Nanobody mutations at the edge of a fish galectin

A binder that settles on exposed protein strands has to replace the water around backbone groups, greasy side chains and charges, each of which needs a different partner. Here the target is a galectin from a ray-finned fish (Actinopterygii), and the binder is a nanobody. All complexes are computer models, so both structures and binding outcomes are predictions, not measurements.

Target sequence: MTSNVLIQNMAFKPGQVMKIKGTVAEETCSFAFNLGKDSQEYSLHFNPRFNEHGDSQTIVCNSMSDGVWGEEHRDSEFPFELGKETKVYITYQNDAFEIKLTNDHVVKFPNRYGNQTLNHLAVDGGFKMISFKVL

Starting nanobody: QVQLQESGGGLVQAGGSLRLSCAVSGITVSDNAMYWYRQAPGKQRELVAIILIDGVIAYADSAKGRFTISRDNTKNTVYLQMDNLKPEDTAVYYCNAFWRNRDYWGQGTQVTVSS

Modelled complex:
């Protein structure tokens, strides 16, 4: 079972931290958090891949504008497990996003589109969201 | 002993409204994320709306602007108000909870929207 959850109007600004808690599906190839201005501009695409596009247990991050993806950043530290609950903290900074995982590993991805207020979070793939908070 | 029971479905003309209810026992709706899903014939079950533990609400694109999820903590009940219904909204609607690493589902309530 896959779901596409959309949260809007959260007014996420530089200096804030977003906490997302949920459960990874028992069987999924990947899940993604698409954080941005709207559905056409993702300042952060955070995509843990269990087995997708030739990737095994790899976190892929990118940005997108008008359907055009930027340069991928990849991280092999992979604290996600199928069927398990997890927490992700996303810190929005002037020059980067810092994504803190349950093993205290931090994935860093550049802020390519400036310090705008982000009002769009789409959650795709095998992730069932349980709680969401801007701290 | 977690039980979810949906009600409020039925036959309605396009443009009409229905309010679905999900009576919950065995868990507290204010302490748990609660979900509405639907399944049309021949299609996979799809998410419609979520009310999260912290009260944050999210909708699928197909439901945005027309459906409203809410809960009544004193009645331990979750609602789905469906307005401006369209024939493509025809489906069995399911209430869902995730608790202690398990999904719990109601038996569903049929919504049929005629043109």
């Amino acid at each position: 079972m896959t779901s596409n959850v959309l949260i809007q109007n959260m007014a996420f600004k530089p200096g804030q931290v977003m906490k997302i808690k949920g459960t990874v599906a028992e069987e999924t190839c990947s899940f993604a958090f698409n954080l941005g201005k709207d559905s056409q501009e993702y300042s952060l695409h955070f995509n843990p891949r269990f087995n997708e596009h030739g990737d095994s247990q790899t976190i892929v991050c990118n940005s997108m504008s008008d359907g055009v993806w930027g340069e991928e950043h990849r991280d092999s530290e992979f604290p996600f497990e199928l069927g398990k609950e997890t927490k992700v903290y996303i810190t929005y900074q002037n020059d980067a996003f810092e994504i803190k995982l349950t093993n205290d590993h931090v994935v860093k991805f550049p802020n390519r589109y400036g310090n705008q207020t982000l009002n769009h979070l789409a959650v795709d793939g095998g992730f069932k969201m349980i709680s969401f908070k801007v701290l | 002993q977690v039980q979810l029971q949906e009600s409020g479905g039925g036959l309605v003309q396009a443009g009409g409204s229905l309010r679905l209810s999900c009576a919950v026992s065995g868990i507290t709706v204010s302490d748990n994320a609660m979900y509405w899903y639907r399944q049309a014939p021949g299609k996979q079950r799809e998410l419609v709306a979520i009310i999260l533990i912290d009260g944050v609400i999210a909708y699928a694109d197909s439901a945005k602007g027309r459906f409203t999820i809410s809960r009544d903590n004193t009645k331990n009940t979750v609602y789905l108000q469906m307005d401006n219904l369209k024939p493509e909204d025809t489906a069995v609607y399911y209430c869902n909870a995730f608790w202690r690493n398990r999904d719990y589902w109601g038996q569903g309530t049929q919504v049929t929207v005629s043109s």

Numbering runs sequentially along each chain, with no antibody scheme. The site consists mainly of target strands at residues 3–8 and 128–133. Every mutation is in the nanobody, and each variant is made from and compared with the reference, the best design so far.

1. Problem: If D54E were adopted, would it be worth keeping for binding? Solution: Yes, predicted binding improves greatly. In CDR2, Asp54 packs against target Ser131 and hydrogen-bonds to the backbone of target Phe132. Glu54 does both and adds a hydrogen bond to Ser131, probably thanks to its longer reach. Binder Val56 and Ala58 gain packing on target Ile7 and Val5 respectively, while binder Lys64 loses its hydrogen bond to target Gln8. This variant becomes the reference.

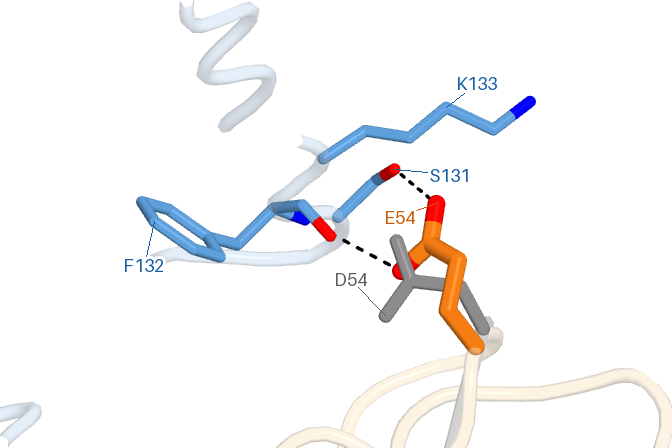
D54E beside target Ser131, Phe132 and Lys133, with the old side chain gray, the new one orange and target residues blue. Throughout, dashed lines are the polar contacts of just the one model drawn; the text counts only contacts that most of the models share.

2. Problem: Is Y35R+Y59W+D103E an upgrade? Solution: No, it is a large predicted downgrade, with no reliable pose. In the reference, CDR1 Tyr35 packs on target Lys128 and hydrogen-bonds to the target Met129 backbone, CDR2 Tyr59 pairs backbones with target Leu6, and CDR3 Asp103 forms a salt bridge with Lys128. Arginine might repel that lysine, but the three mutations cannot be judged separately here.

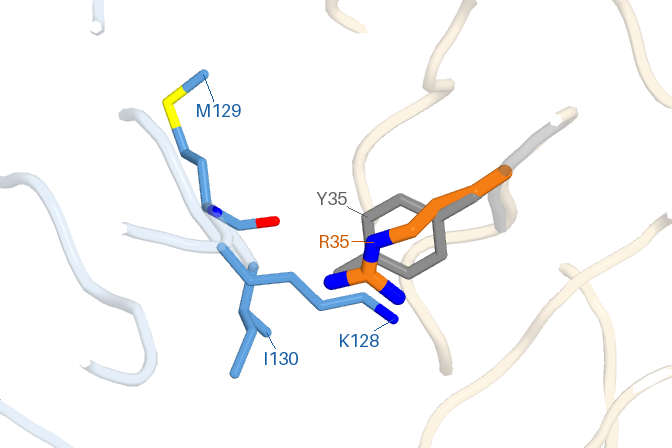
Y35R near target Lys128, Met129 and Ile130, with the variant laid onto the earlier pose.

3. Problem: Does Y35T+L52K+E54F strengthen or weaken the complex? Solution: It is predicted to weaken it severely, and the model cannot place the binder with confidence. Threonine may be too short to reach Tyr35's partners. Lysine brings charge to where CDR2 Leu52 packs on target Met129, Ile130 and Phe132, and phenylalanine lacks Glu54's polar tip. Any of these could contribute.

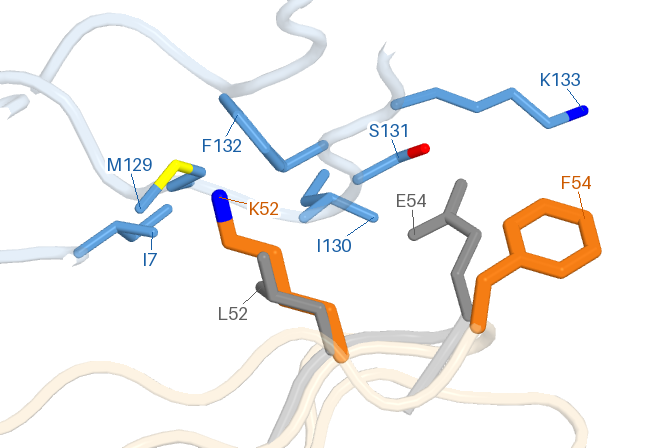
E54F and L52K near target Ile7 and Met129 through Lys133, superimposed on the earlier pose.

4. Problem: Would A33Q+Y59T+N101Y help or hurt the interaction? Solution: It is expected to hurt badly, and no dependable pose emerges. CDR1 Ala33 packs against target Ile130, where a longer, polar glutamine may fit poorly. Binder Tyr59 bonds to target Leu6 through its backbone, and CDR3 Asn101 has no lasting contact, so their roles in the loss are unclear.

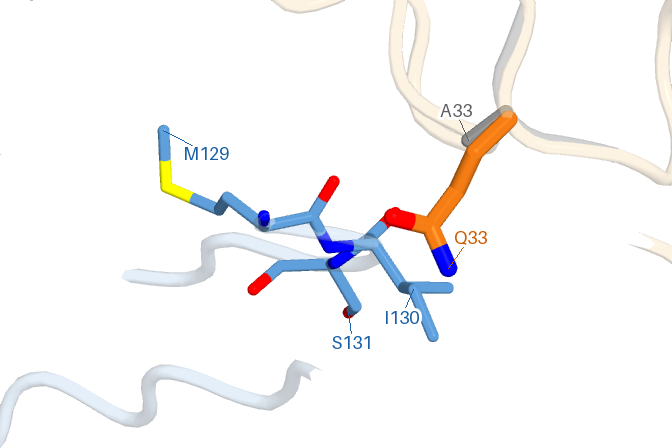
A33Q near target Met129, Ile130 and Ser131, overlaid on the earlier pose.

5. Problem: Would the A33E+Y35D+I53L variant be preferred for engaging the target? Solution: No, the reference is predicted to bind far better, and the variant's placement is uncertain. Acids replace the CDR1 residues that pack on target Ile130 and Lys128. Leucine also changes the branching of CDR2 Ile53, which packs on Ile130 and shares a backbone hydrogen bond with it. Burying charge may be costly, but no mutation is isolated.

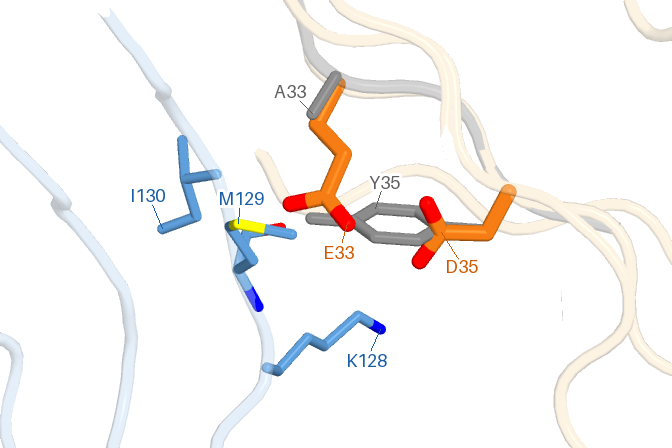
A33E and Y35D near target Lys128, Met129 and Ile130, laid onto the earlier pose.

6. Problem: True or false: D103Y would outperform the reference in binding. Solution: False, it is predicted to fall far short. Tyr103 packs on target Lys128 and hydrogen-bonds to target Thr23, but the aspartate's salt bridge is gone. Framework Tyr37 gains packing and a hydrogen bond with Lys128, and binder Lys64 regains target Gln8. These neutral contacts apparently cannot replace a well-placed charge pair.

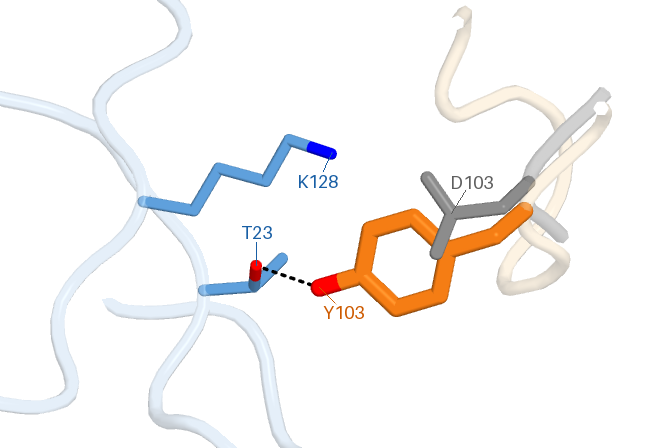
D103Y with target Thr23 and Lys128.

7. Problem: Would D103E be worth keeping for binding? Solution: No, predicted binding declines. Glu103 retains the salt bridge to target Lys128, which may be why the loss is milder than with tyrosine. The contacts do not explain the remaining cost, though the longer chain may be harder to hold in position.

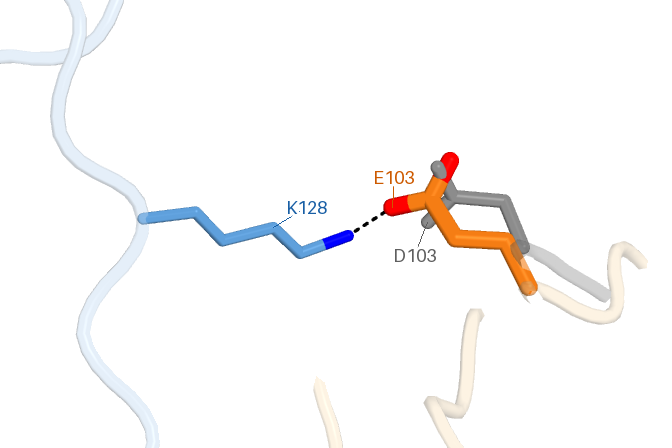
D103E with target Lys128.

8. Problem: Is I53Y an upgrade? Solution: No, it is a steep downgrade in predicted binding. Binder Ile53 offers target Ile130 both hydrophobic packing and a backbone hydrogen bond, whereas Tyr53 holds no steady contact with the target. The ring probably cannot sit where the compact isoleucine does.

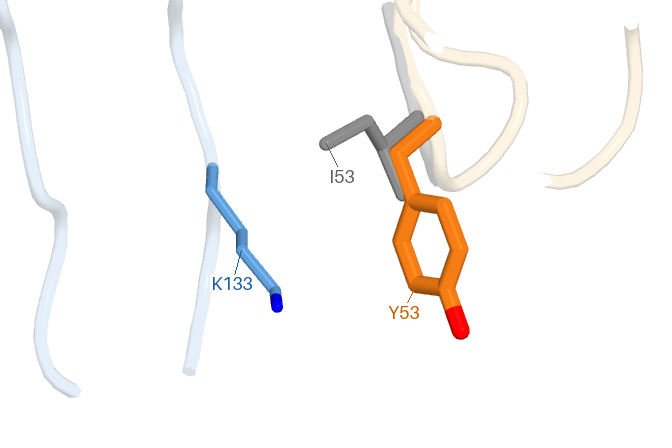
I53Y with target Lys133, the old binder laid onto the new pose.

9. Problem: Does Y35D strengthen or weaken the complex? Solution: The prediction is a much weaker complex, without a trustworthy pose. An acid near target Lys128 sounds attractive, but aspartate lacks the ring that packs on the lysine and probably cannot reach the target Met129 backbone. This mutation alone could account for the loss in variant 5, though it does not clear the other two.

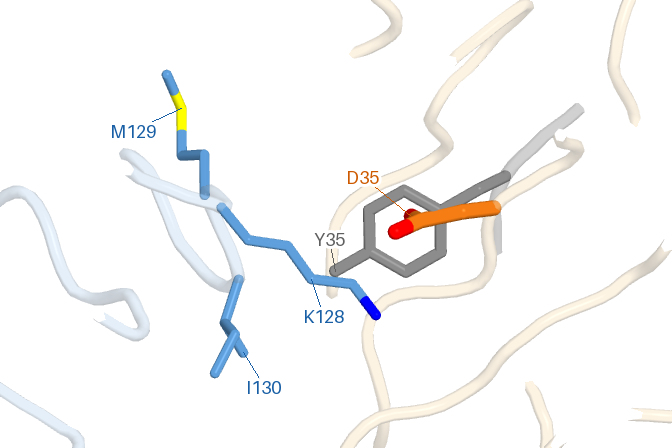
Y35D with target Lys128, Met129 and Ile130.

10. Problem: Would I57T help or hurt the interaction? Solution: It is predicted to help. This CDR2 position only grazes target Leu6 and Ile7 with either side chain, so the contacts do not explain the gain. Threonine keeps the branched shape and may better suit a spot exposed to water. The new reference carries D54E+I57T.

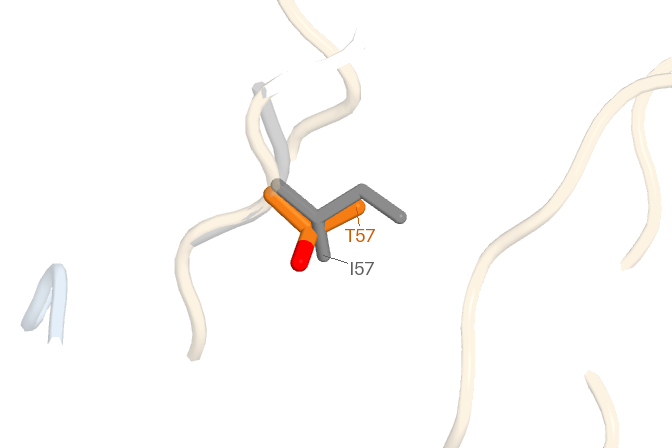
I57T, with no target residue close enough to be drawn.

11. Problem: Would the D31T+I53L+A58L variant be preferred over the reference? Solution: No, the reference binds much better in the prediction, and the variant finds no convincing pose. CDR1 Asp31 has no stable contact to lose, but binder Ile53 holds target Ile130 and CDR2 Ala58 rests on target Val5. Either leucine might disturb a close fit, and the cause stays unresolved.

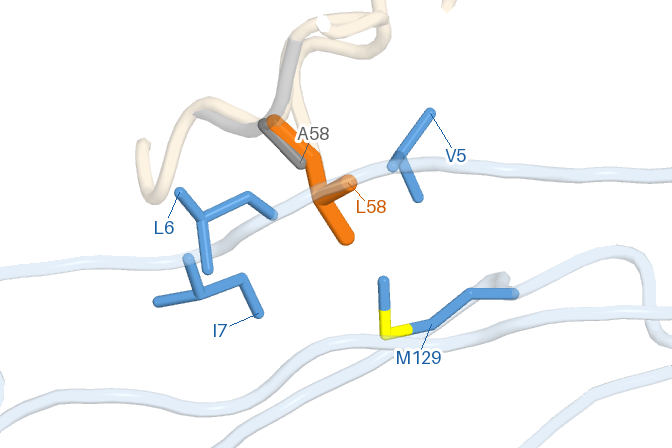
A58L near target Val5, Leu6, Ile7 and Met129, superimposed on the earlier pose.

12. Problem: True or false: A58V would outperform the reference. Solution: False, its computed binding is far poorer. Val58 keeps alanine's contact with target Val5 and adds target Ile7, and binder Lys64 hydrogen-bonds to target Gln8. However, binder Leu47 and Ile50 come off Val5, and binder Glu54 comes off target Lys133. The extra bulk seems to prop the surfaces apart.

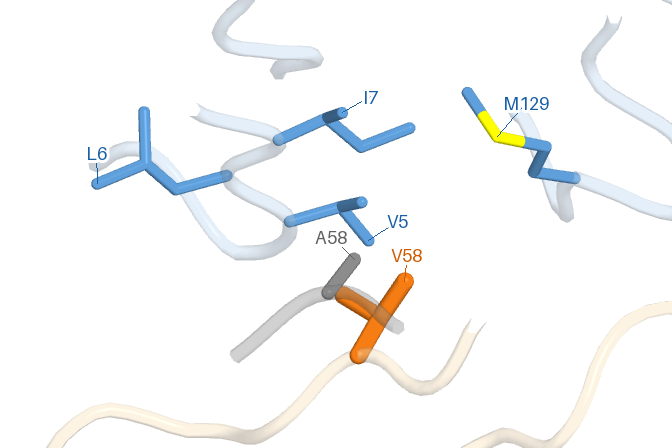
A58V with target Val5, Leu6, Ile7 and Met129.

13. Problem: If L52F were adopted, would it be worth keeping? Solution: No, predicted binding drops sharply. Phe52 covers target Met129 through Phe132, as leucine does, and also reaches target Ile7. Yet binder Ile53 loses its backbone bond to target Ile130, and binder Val56 and Ala58 lose their packing on Ile7 and target Val5. The ring likely displaces its neighbors.

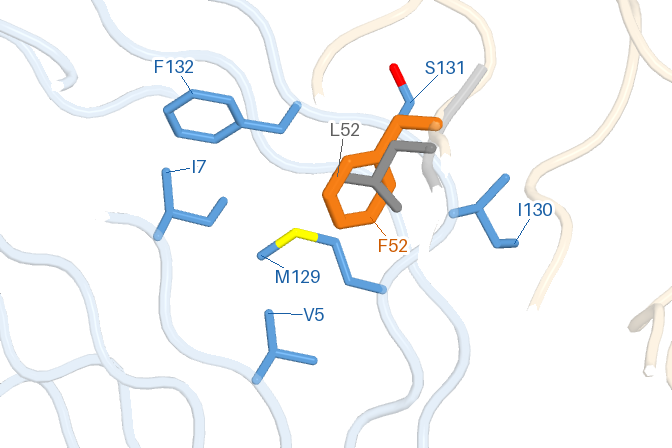
L52F with target Val5, Ile7 and Met129 through Phe132.

14. Problem: Is V56E an upgrade? Solution: No, it is a major predicted downgrade, leaving the pose in doubt. CDR2 Val56 packs on target Ile7 and Phe132. Their nonpolar side chains offer a carboxylate nothing in exchange for its water, which plausibly explains the loss.

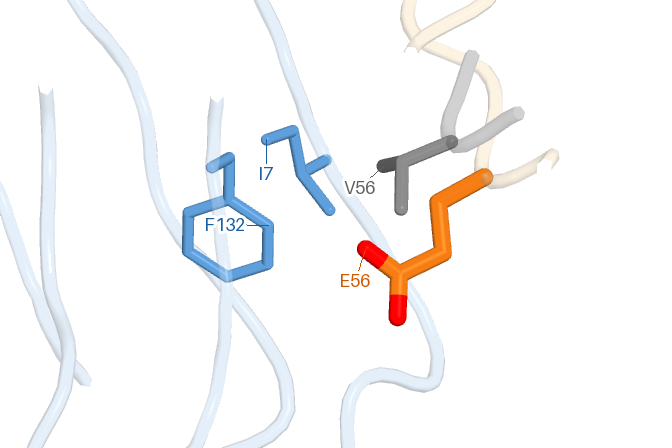
V56E with target Ile7 and Phe132.

15. Problem: Does I53P strengthen or weaken the complex? Solution: It weakens the modelled complex. Pro53 merely brushes target Ile130, giving up isoleucine's packing and backbone hydrogen bond. Proline has no amide hydrogen and constrains the loop. Tyrosine forfeits the same contacts, which suggests that they matter, although it is unclear why proline costs less.

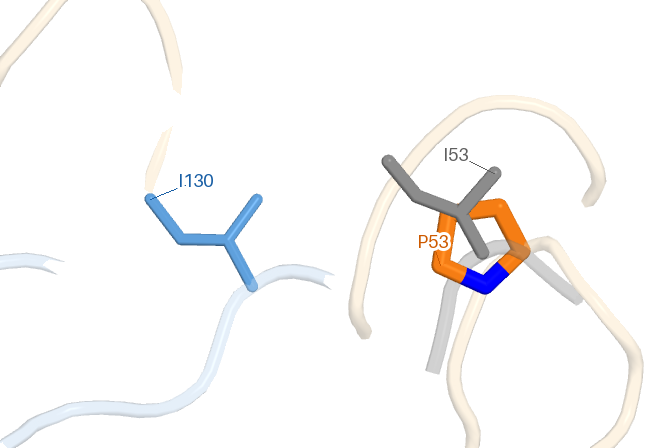
I53P with target Ile130.

16. Problem: Would E54D help or hurt the interaction? Solution: It is predicted to hurt greatly. Glu54 packs along target Ser131 to Lys133 and hydrogen-bonds to Ser131 and the Phe132 backbone, while Asp54 here only skims Phe132 and Lys133. Binder Ala58 also leaves target Val5. New hydrogen bonds from binder Lys64 to target Gln8 and binder Asn101 to the target Gly83 backbone do not appear to compensate. As in variant 1, reach seems decisive.

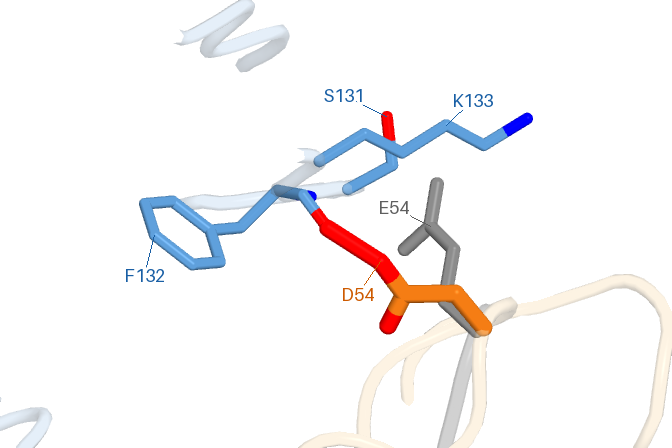
E54D with target Ser131, Phe132 and Lys133.

17. Problem: Would the A58G+F98L+W99R variant be preferred over the reference? Solution: Yes, it is predicted to bind better. Gly58 trades alanine's packing on target Val5 for a light touch along Val5 to Ile7. In CDR3, Leu98 packs on target Lys128 and Ile130 as phenylalanine does, and neither Trp99 nor Arg99 makes steady contact. Binder Asn101 gains a hydrogen bond to the target Gly83 backbone. Glycine may ease crowding, but no single mutation can be credited. All three join the reference.

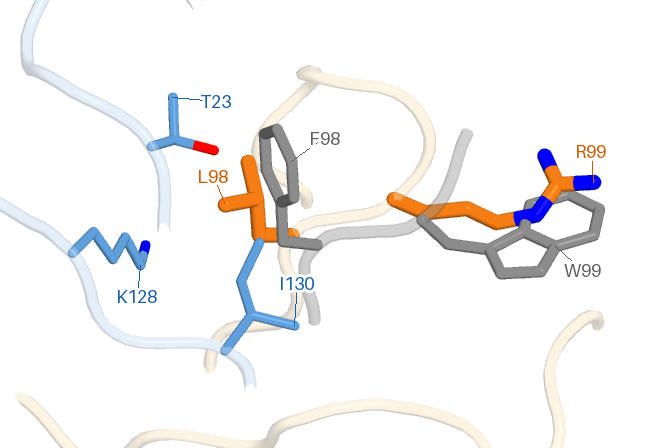
F98L and W99R with target Thr23, Lys128 and Ile130.

18. Problem: True or false: L98F would outperform the reference. Solution: False, the two roughly tie in predicted binding. Phe98 adds packing on target Thr23 to leucine's contacts with target Lys128 and Ile130, without evident benefit. The preceding gain therefore probably comes from A58G, W99R or both. Leu98 stays.

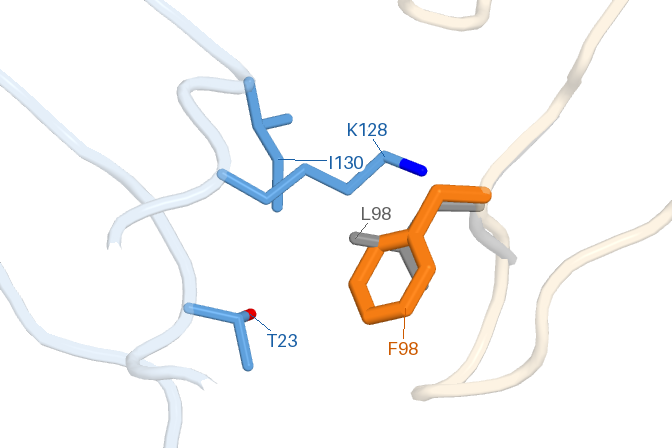
L98F with target Thr23, Lys128 and Ile130.

The best design is variant 17, carrying D54E+I57T+A58G+F98L+W99R. It is predicted to bind far better than the starting nanobody, and its interface is modelled with confidence.

Final nanobody: QVQLQESGGGLVQAGGSLRLSCAVSGITVSDNAMYWYRQAPGKQRELVAIILIEGVTGYADSAKGRFTISRDNTKNTVYLQMDNLKPEDTAVYYCNALRRNRDYWGQGTQVTVSS

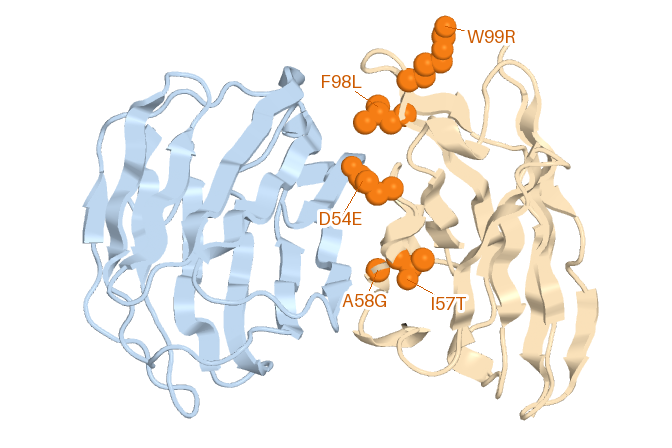
The whole final complex, with the target pale blue, the binder pale orange and side chains that differ from the start as orange spheres.

What does this target want? Along target Met129 to Phe132, the predictions favor a closely fitted CDR2: Leu52 for packing, Ile53 for packing and backbone pairing with Ile130, and Glu54 for its reach to Ser131 and the Phe132 backbone. Nonpolar Val56 suits target Ile7 and Phe132. Beside target Val5, they favor alanine or glycine at binder position 58, with binder Leu47 and Ile50 supplying the packing. Threonine is preferred to isoleucine at binder position 57.

Around target Lys128, the predictions favor the ring and hydroxyl of binder Tyr35 and the short acid of binder Asp103, with either leucine or phenylalanine at binder position 98. Binder Ala33, Tyr59 and Asn96 also contact the target, but none is tested alone.

The predictions argue against added bulk at binder positions 52 and 58, tyrosine or proline at 53, an acid in place of Tyr35 or Val56, a shorter acid at 54, and a longer acid or tyrosine at 103. A new contact is a poor bargain when it costs the neighboring residues theirs.